Side-chain swaps in a minibinder against P53 and DNA damage-regulated protein 1

The target is P53 and DNA damage-regulated protein 1 from Plakobranchidae, or possibly one domain of it. Its site spans a helical surface, where nonpolar side chains lie among acidic ones, and an adjoining stretch of strands and loops. The binder is a helical minibinder of 81 residues. All structures and outcomes described here are predicted by computation, and none is measured.

Target sequence: MENHQKISSILYEVKLKESQIRSVKNDISRLKDEVENLKLEEMWCYDPTGKRIVPTAEEQAAEISQNLAEYPHLVEDTVKALLQKKLDLQNDLDELRQKSSEIDPFS

Starting binder sequence: SPPGRMSEGLARFRRQRARRESRQSLENLGKAAERSKGEDRERLERLYREVERILRESDDDEALREIKRLLDEMARIIRAQ

Predicted complex (target, then binder):
């Protein structure tokens, strides 16, 4: 009975860690998508005739590259932190599974 | 959460970019307003002052949506001339 409760508690923690790992994977995917979308965002500006300025693809890419240079560490550091968090969660998960495997369920 | 902070950083970056684009648009459309006459000029001058006021007083997403709406209206008036 006591060992059944220990195993059940560990399995709950395993499920929590699995959910957290999925969340981190989704966060990394969303971050990459947001950065790609930023590279594709159109300039929004009017000229003196009231028409939208339509930059060439080269001009837009240059402006986006300049804008991204203002935030190089925000993206890189955030991705590194998420990857480290994922690694830590995976190690926690491995430890929980090992701990569960060491408990005799018939005691 | 790191994703929440990254989204906030990107949102701030996008707002700063939108403000720069809005100032450029206001300068360009303001030149057209100086060449306009009559009721169109009066309306364009009021819109110009309102955009300038919002840019000076606010920097959030709601302010940027209002600025865009006002600049779109200015552009419509100019194109209709």
């Amino acid at each position: 009975m006591e060992n059944h409760q220990k195993i059940s508690s560990i399995l709950y923690e395993v499920k929590l860690k699995e959910s957290q790992i999925r969340s981190v994977k989704n966060d990394i995917s969303r971050l990459k998508d947001e950065v790609e979308n930023l590279k594709l965002e159109e300039m929004w500006c009017y000229d003196p005739t009231g028409k939208r300025i339509v930059p060439t693809a080269e001009e837009q890419a240059a402006e986006i590259s300049q804008n991204l240079a203002e935030y190089p560490h925000l993206v890189e550091d955030t991705v590194k932190a998420l990857l480290q968090k994922k690694l830590d969660l995976q190690n926690d998960l491995d430890e929980l599974r090992q701990k569960s495997s060491e408990i005799d369920p018939f005691s | 959460s790191p994703p929440g902070r990254m989204s906030e950083g990107l949102a701030r970056f996008r707002r700063q970019r939108a403000r720069r684009e809005s100032r450029q648009s206001l300068e360009n459309l303001g030149k057209a307003a100086e060449r306009s006459k009559g009721e169109d000029r009066e309306r364009l001058e009021r819109l110009y002052r309102e955009v300038e006021r919002i840019l000076r007083e606010s920097d959030d997403d709601e302010a940027l949506r209002e600025i865009k709406r006002l600049l779109d209206e200015m552009a419509r008036i100019i194109r209709a001339q």

At the start, binder helix 1 lays M6, L10 and F13 against the target's helices, pairs R14 and R17 with target E41, and hydrogen bonds to the backbone of target Y46 through S25 and N28. Binder helix 3 covers target W44, Y46, T49 and G50. Each candidate is made from, and compared with, the working design, meaning the best so far. Swaps always refer to the binder.

The first candidate, R14L/E21D, leaves the modelled interface about as good as before. Leucine 14 gives up the salt bridge to target E41 and the packing on L38. The shorter aspartate 21 still touches target W44 but loses its backbone hydrogen bond and the contact with M43, while escaping the like charge of target E63. New salt bridges, from binder R17 to target E63 and binder D72 to target R52, may offset the losses. Neither swap is kept.

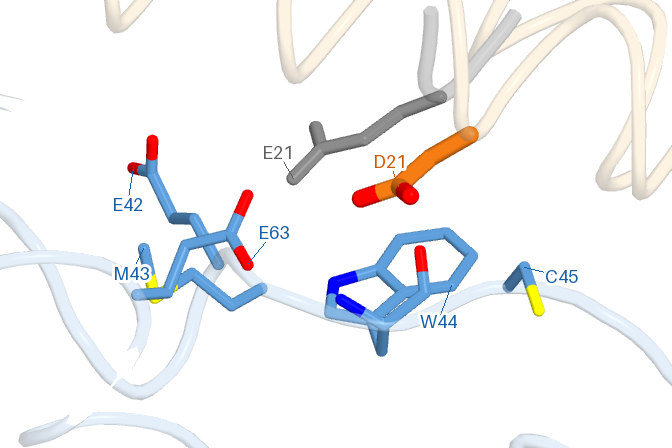
E21D beside target M43, W44 and E63, with the old side chain gray, the new one orange and target residues blue. Dashes in these pictures mark polar contacts in a single prediction; only those that persist from model to model count as bonds in the text.

With Q16F/D72F, the predicted stability of the complex is essentially unchanged. In helix 1, phenylalanine 16 exchanges a hydrogen bond to target Y71 for packing against N67 and Y71. In helix 3, phenylalanine 72 loses the hydrogen bond to target Y46 and only grazes that residue. Gains and losses appear to cancel, and the starting sequence remains the working design.

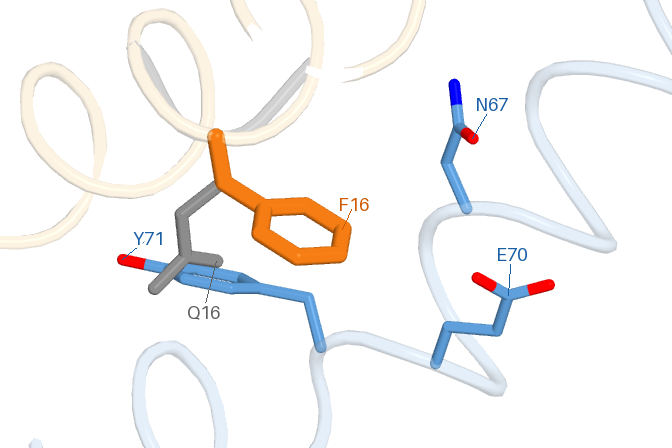
Q16F near target N67, E70 and Y71, with the old binder superposed on the new pose.

R20L/N28I is computed to be unfavorable. Binder R20 had hydrogen bonded to target N67, and binder N28 to the backbone of target Y46. Neither aliphatic replacement can make such a bond, which may explain the result, but the candidate cannot be placed reliably on the target and is dropped.

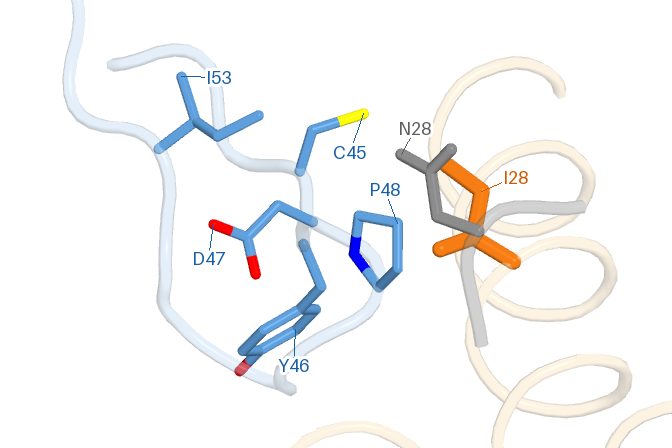
N28I with target Y46, D47 and P48.

The modelled interaction gets weaker with R14D/R20L. Besides removing the arginine that bonds to target N67, this pair puts a negative charge at a position that faced target E41. Repulsion is plausible, although the binding geometry is uncertain and the shared R20L could account for both this result and the previous one.

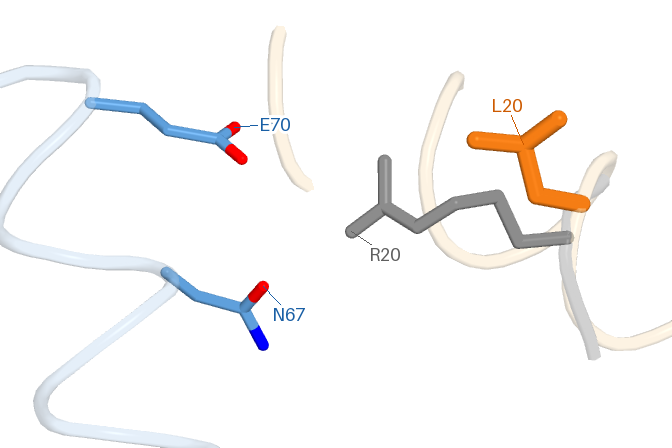
R20L near target N67 and E70, with the variant superposed on the earlier design's pose.

With A18I/Q24G, the modelled interface improves greatly. Binder A18, in helix 1, had no lasting contact, whereas isoleucine reaches target M43, a flexible nonpolar side chain in a loop. Binder R17 also settles against that methionine and forms a salt bridge with target E63. Glycine 24 gives up the packing on target C45, and binder Q16 loses its hydrogen bond to target Y71. Better burial of the methionine is a likely source of the gain, though the two swaps are not tested apart. This candidate becomes the working design.

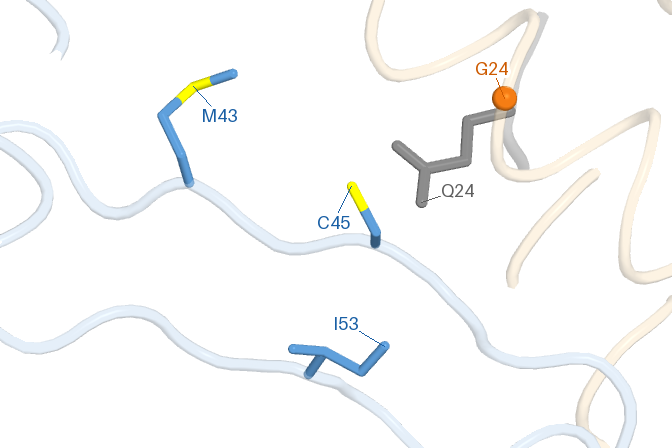
Q24G with target M43, C45 and I53.

E21L/A32G is predicted to stabilize the complex. Binder E21 had rested on target M43 and C45, with its charge close to that of target E63. Leucine keeps the M43 contact and removes the like charge, while position 32 only brushes target P48 before and after. Binder R17 adds a contact with target Q60, and binder P3 one with target R30. The earlier E21D candidate also relieved the repulsion without a net gain, so nonpolar cover for the methionine may matter too. Both swaps join A18I/Q24G in the working design.

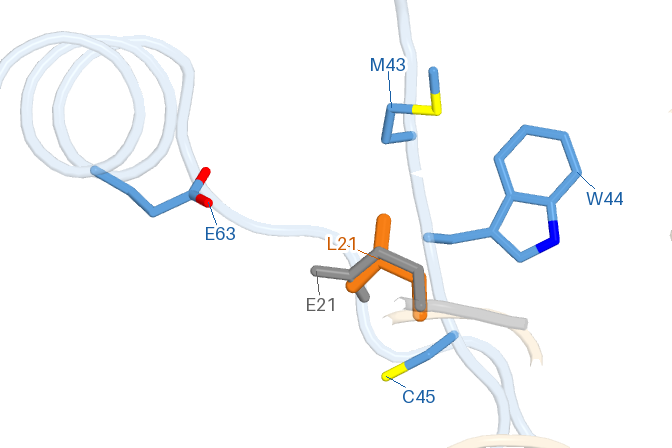
E21L among target M43, W44, C45 and E63.

For F13H/L71F, the modelled interface deteriorates sharply. Binder F13 had occupied a largely nonpolar pocket formed by target L38, N67, L68, Y71 and L74, and binder L71 had leaned on target Y46. Histidine may be too polar for the pocket, and phenylalanine may fit poorly in helix 3, but no dependable pose is available to check either idea.

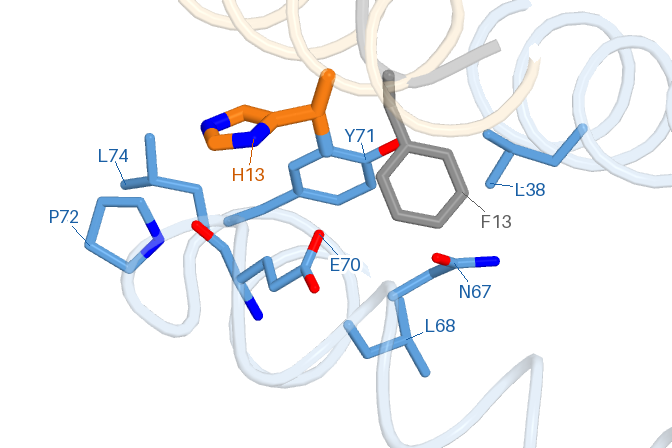
F13H with target L38, N67, L68, Y71 and L74.

S25R/I78M is computed to be strongly unfavorable. The small binder S25 had sat against target Y46 and hydrogen bonded to its backbone, while binder I78 had touched target T49. So close an approach probably leaves little room for arginine, though the new contacts are too uncertain to confirm this.

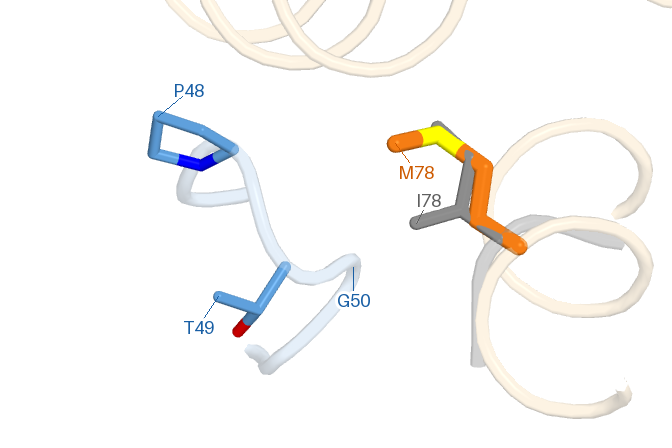
I78M near target P48, T49 and G50, with the variant overlaid on the earlier design's pose.

The pair R17W/L71E makes the modelled interaction much weaker. Binder R17 had stretched across target M43, Q60 and I64 and formed a salt bridge with E63, which tryptophan cannot reproduce. Glutamate 71 introduces a charge where leucine had covered target Y46. Either change could be costly, and the candidate's position on the target is unresolved.

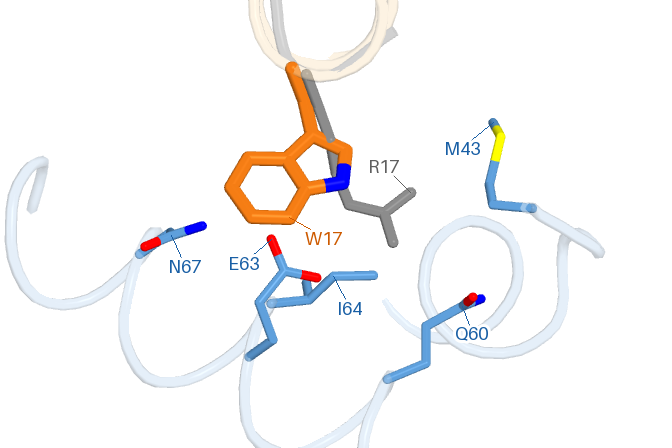
R17W near target M43, Q60, E63 and I64, with the variant overlaid on the earlier design's pose.

L10F/F13L is predicted to destabilize the complex severely. Phenylalanine 10 retains target L31 and E34 and extends to V35, L38 and L74, but leucine 13 no longer reaches target L38 or L68. The hydrogen bond from binder S7 to target E34 also disappears. Moving the aromatic ring one turn along the helix seems a poor substitute for filling the original pocket, even though it adds contacts.

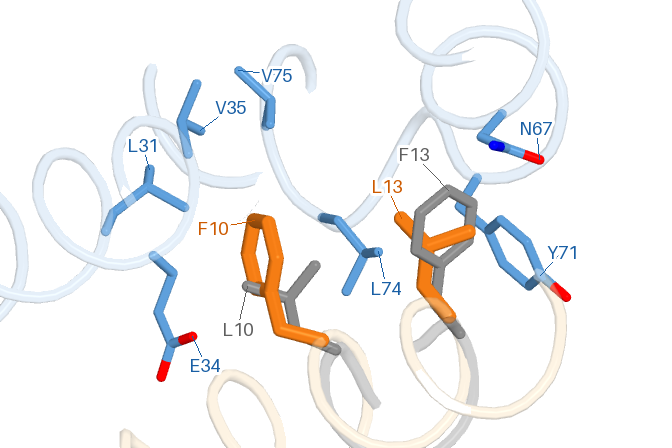
L10F and F13L against target L31, E34, V35, N67, Y71 and L74.

Under R14Q/L71F, the modelled interface deteriorates markedly. Glutamine 14 loses hold of target L38 and E41, while phenylalanine 71 touches target W44 as well as Y46. The binder shifts, separating its S7 from target E34 and its F13 from target L68. Because the R14L candidate tolerated losing the same salt bridge, the bulkier residue 71 is a reasonable suspect, although that comparison involves a different background.

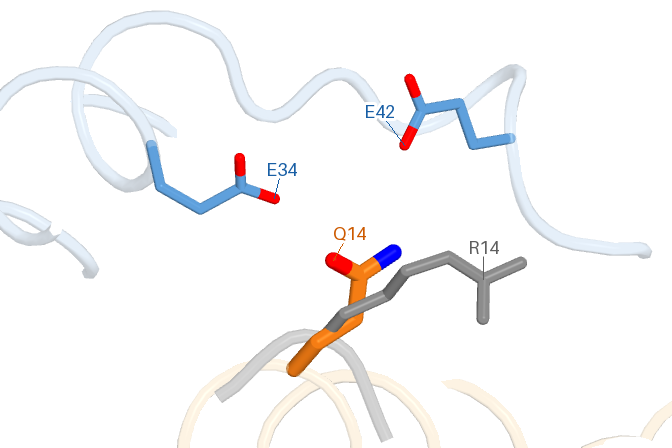
R14Q near target E34 and E42, with the old binder superposed on the new pose.

The modelled interaction gets far weaker with P3W/N28W. Tryptophan 3, at the start of helix 1, spreads from target R30 onto D27 and L31. Tryptophan 28 stays against target D47 and P48 but lacks the asparagine's hydrogen bond to the Y46 backbone. The added surface may not repay the loss of that bond.

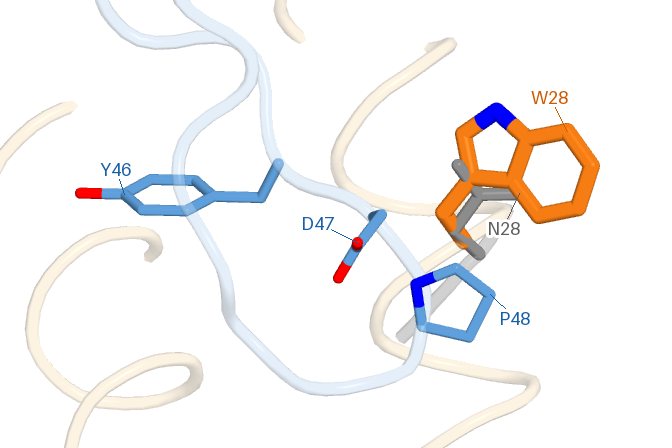
N28W beside target Y46, D47 and P48.

F13V/N28V is computed to be highly unfavorable. Valine 13 still meets the pocket's leucines but falls short of target N67 and Y71. Valine 28, like tryptophan, preserves the packing on target D47 and P48 without the backbone hydrogen bond, and binder L71 leaves target Y46. Both parts of the interface probably suffer, and valine's low helix propensity may add to the cost.

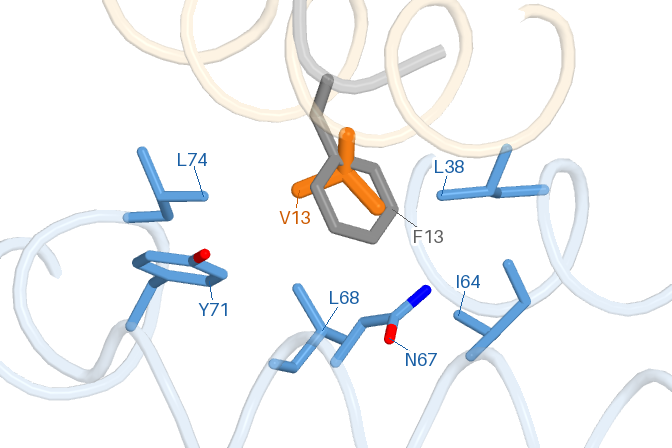
F13V among target L38, N67, L68, Y71 and L74.

With S7A/A75Q, a large destabilization of the complex is predicted. Alanine 7 touches target R30 but cannot hydrogen bond to E34. Glutamine 75 keeps the packing on target Y46 and G50 and adds a bond to the G50 backbone, yet binder F13 loses target Y71 and L74. A local gain in helix 3 may thus be outweighed by poorer seating of helix 1.

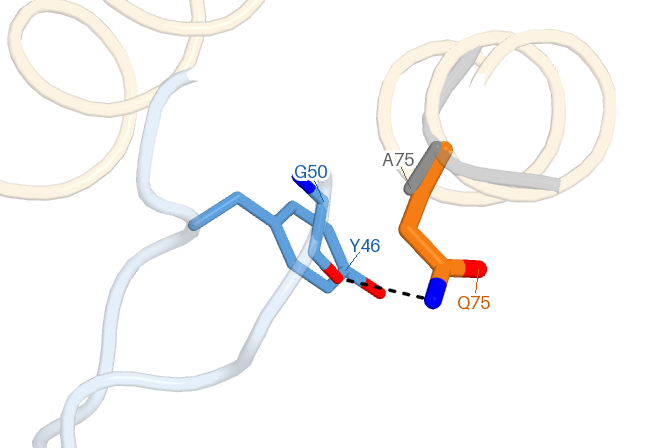
A75Q beside target Y46 and G50, with the old binder superposed on the new pose.

R14F/K68E causes the modelled interface to deteriorate greatly. Phenylalanine 14 cannot form the salt bridge to target E41. Binder K68 had lain on target W44 near the positive R52, so glutamate might seem a better electrostatic match. With no trustworthy pose, the contacts do not reveal which swap is responsible.

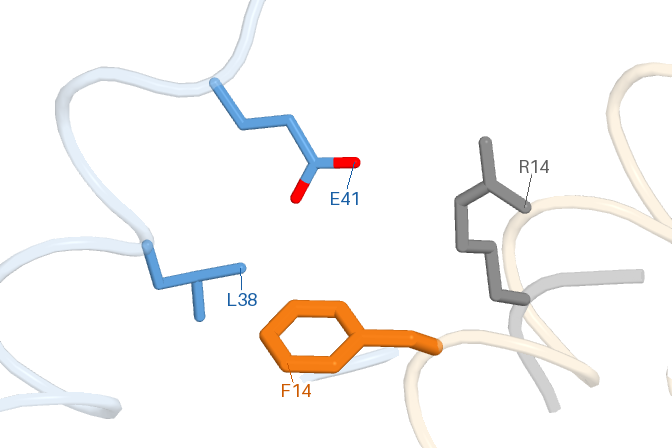
R14F with target L38 and E41.

For F13Y/R20F, the modelled interaction is much weaker. Tyrosine 13 keeps target L38 and L68 but trades N67, Y71 and L74 for I64, A69 and P72, perhaps to accommodate its hydroxyl. Phenylalanine 20 lies against target P55, E59, Q60 and E63. The salt bridges that binder R17 and R20 had made with target E63 both vanish, and R17 turns to target E41. The new packing apparently fails to compensate, and the working design is retained.

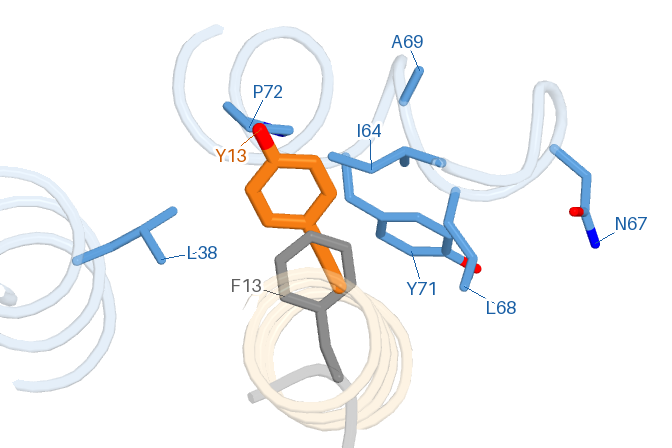
F13Y among target L38, I64, L68, A69, Y71 and P72.

The best design overall carries A18I/Q24G/E21L/A32G. Its interface is predicted with confidence, and its modelled interaction is much stronger than that of the starting binder.

Final binder sequence: SPPGRMSEGLARFRRQRIRRLSRGSLENLGKGAERSKGEDRERLERLYREVERILRESDDDEALREIKRLLDEMARIIRAQ

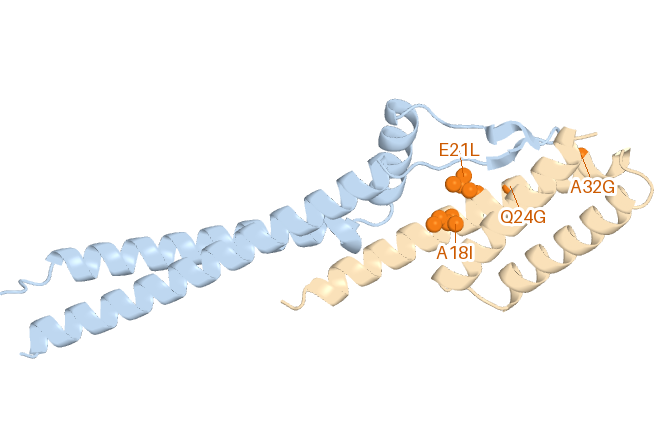
The whole final complex, with the target pale blue, the binder pale orange and side chains that differ from the start as orange spheres.

Since all swaps come in pairs, preferences at single positions are inferences. The predictions favor nonpolar side chains around target M43, supplied by binder I18 and L21 in a design that also has glycines at 24 and 32. Near target E63 they favor arginines at binder positions 17 and 20, with no acid at 21. Along the target's helices they favor phenylalanine at binder position 13, supported by M6 and L10, with S7 bonding to target E34 and R14, dispensable in one early candidate, pairing with target E41. Around target Y46 they favor the binder's small hydrogen-bonding S25 and N28, together with its compact nonpolar L29, L71 and A75. They disfavor a smaller or more polar residue at binder position 13, a nonpolar one at 20 or 28, and extra bulk or charge at 25 or 71, and they do not reward new packing that comes at the expense of the phenylalanine pocket or the backbone hydrogen bonds to target Y46.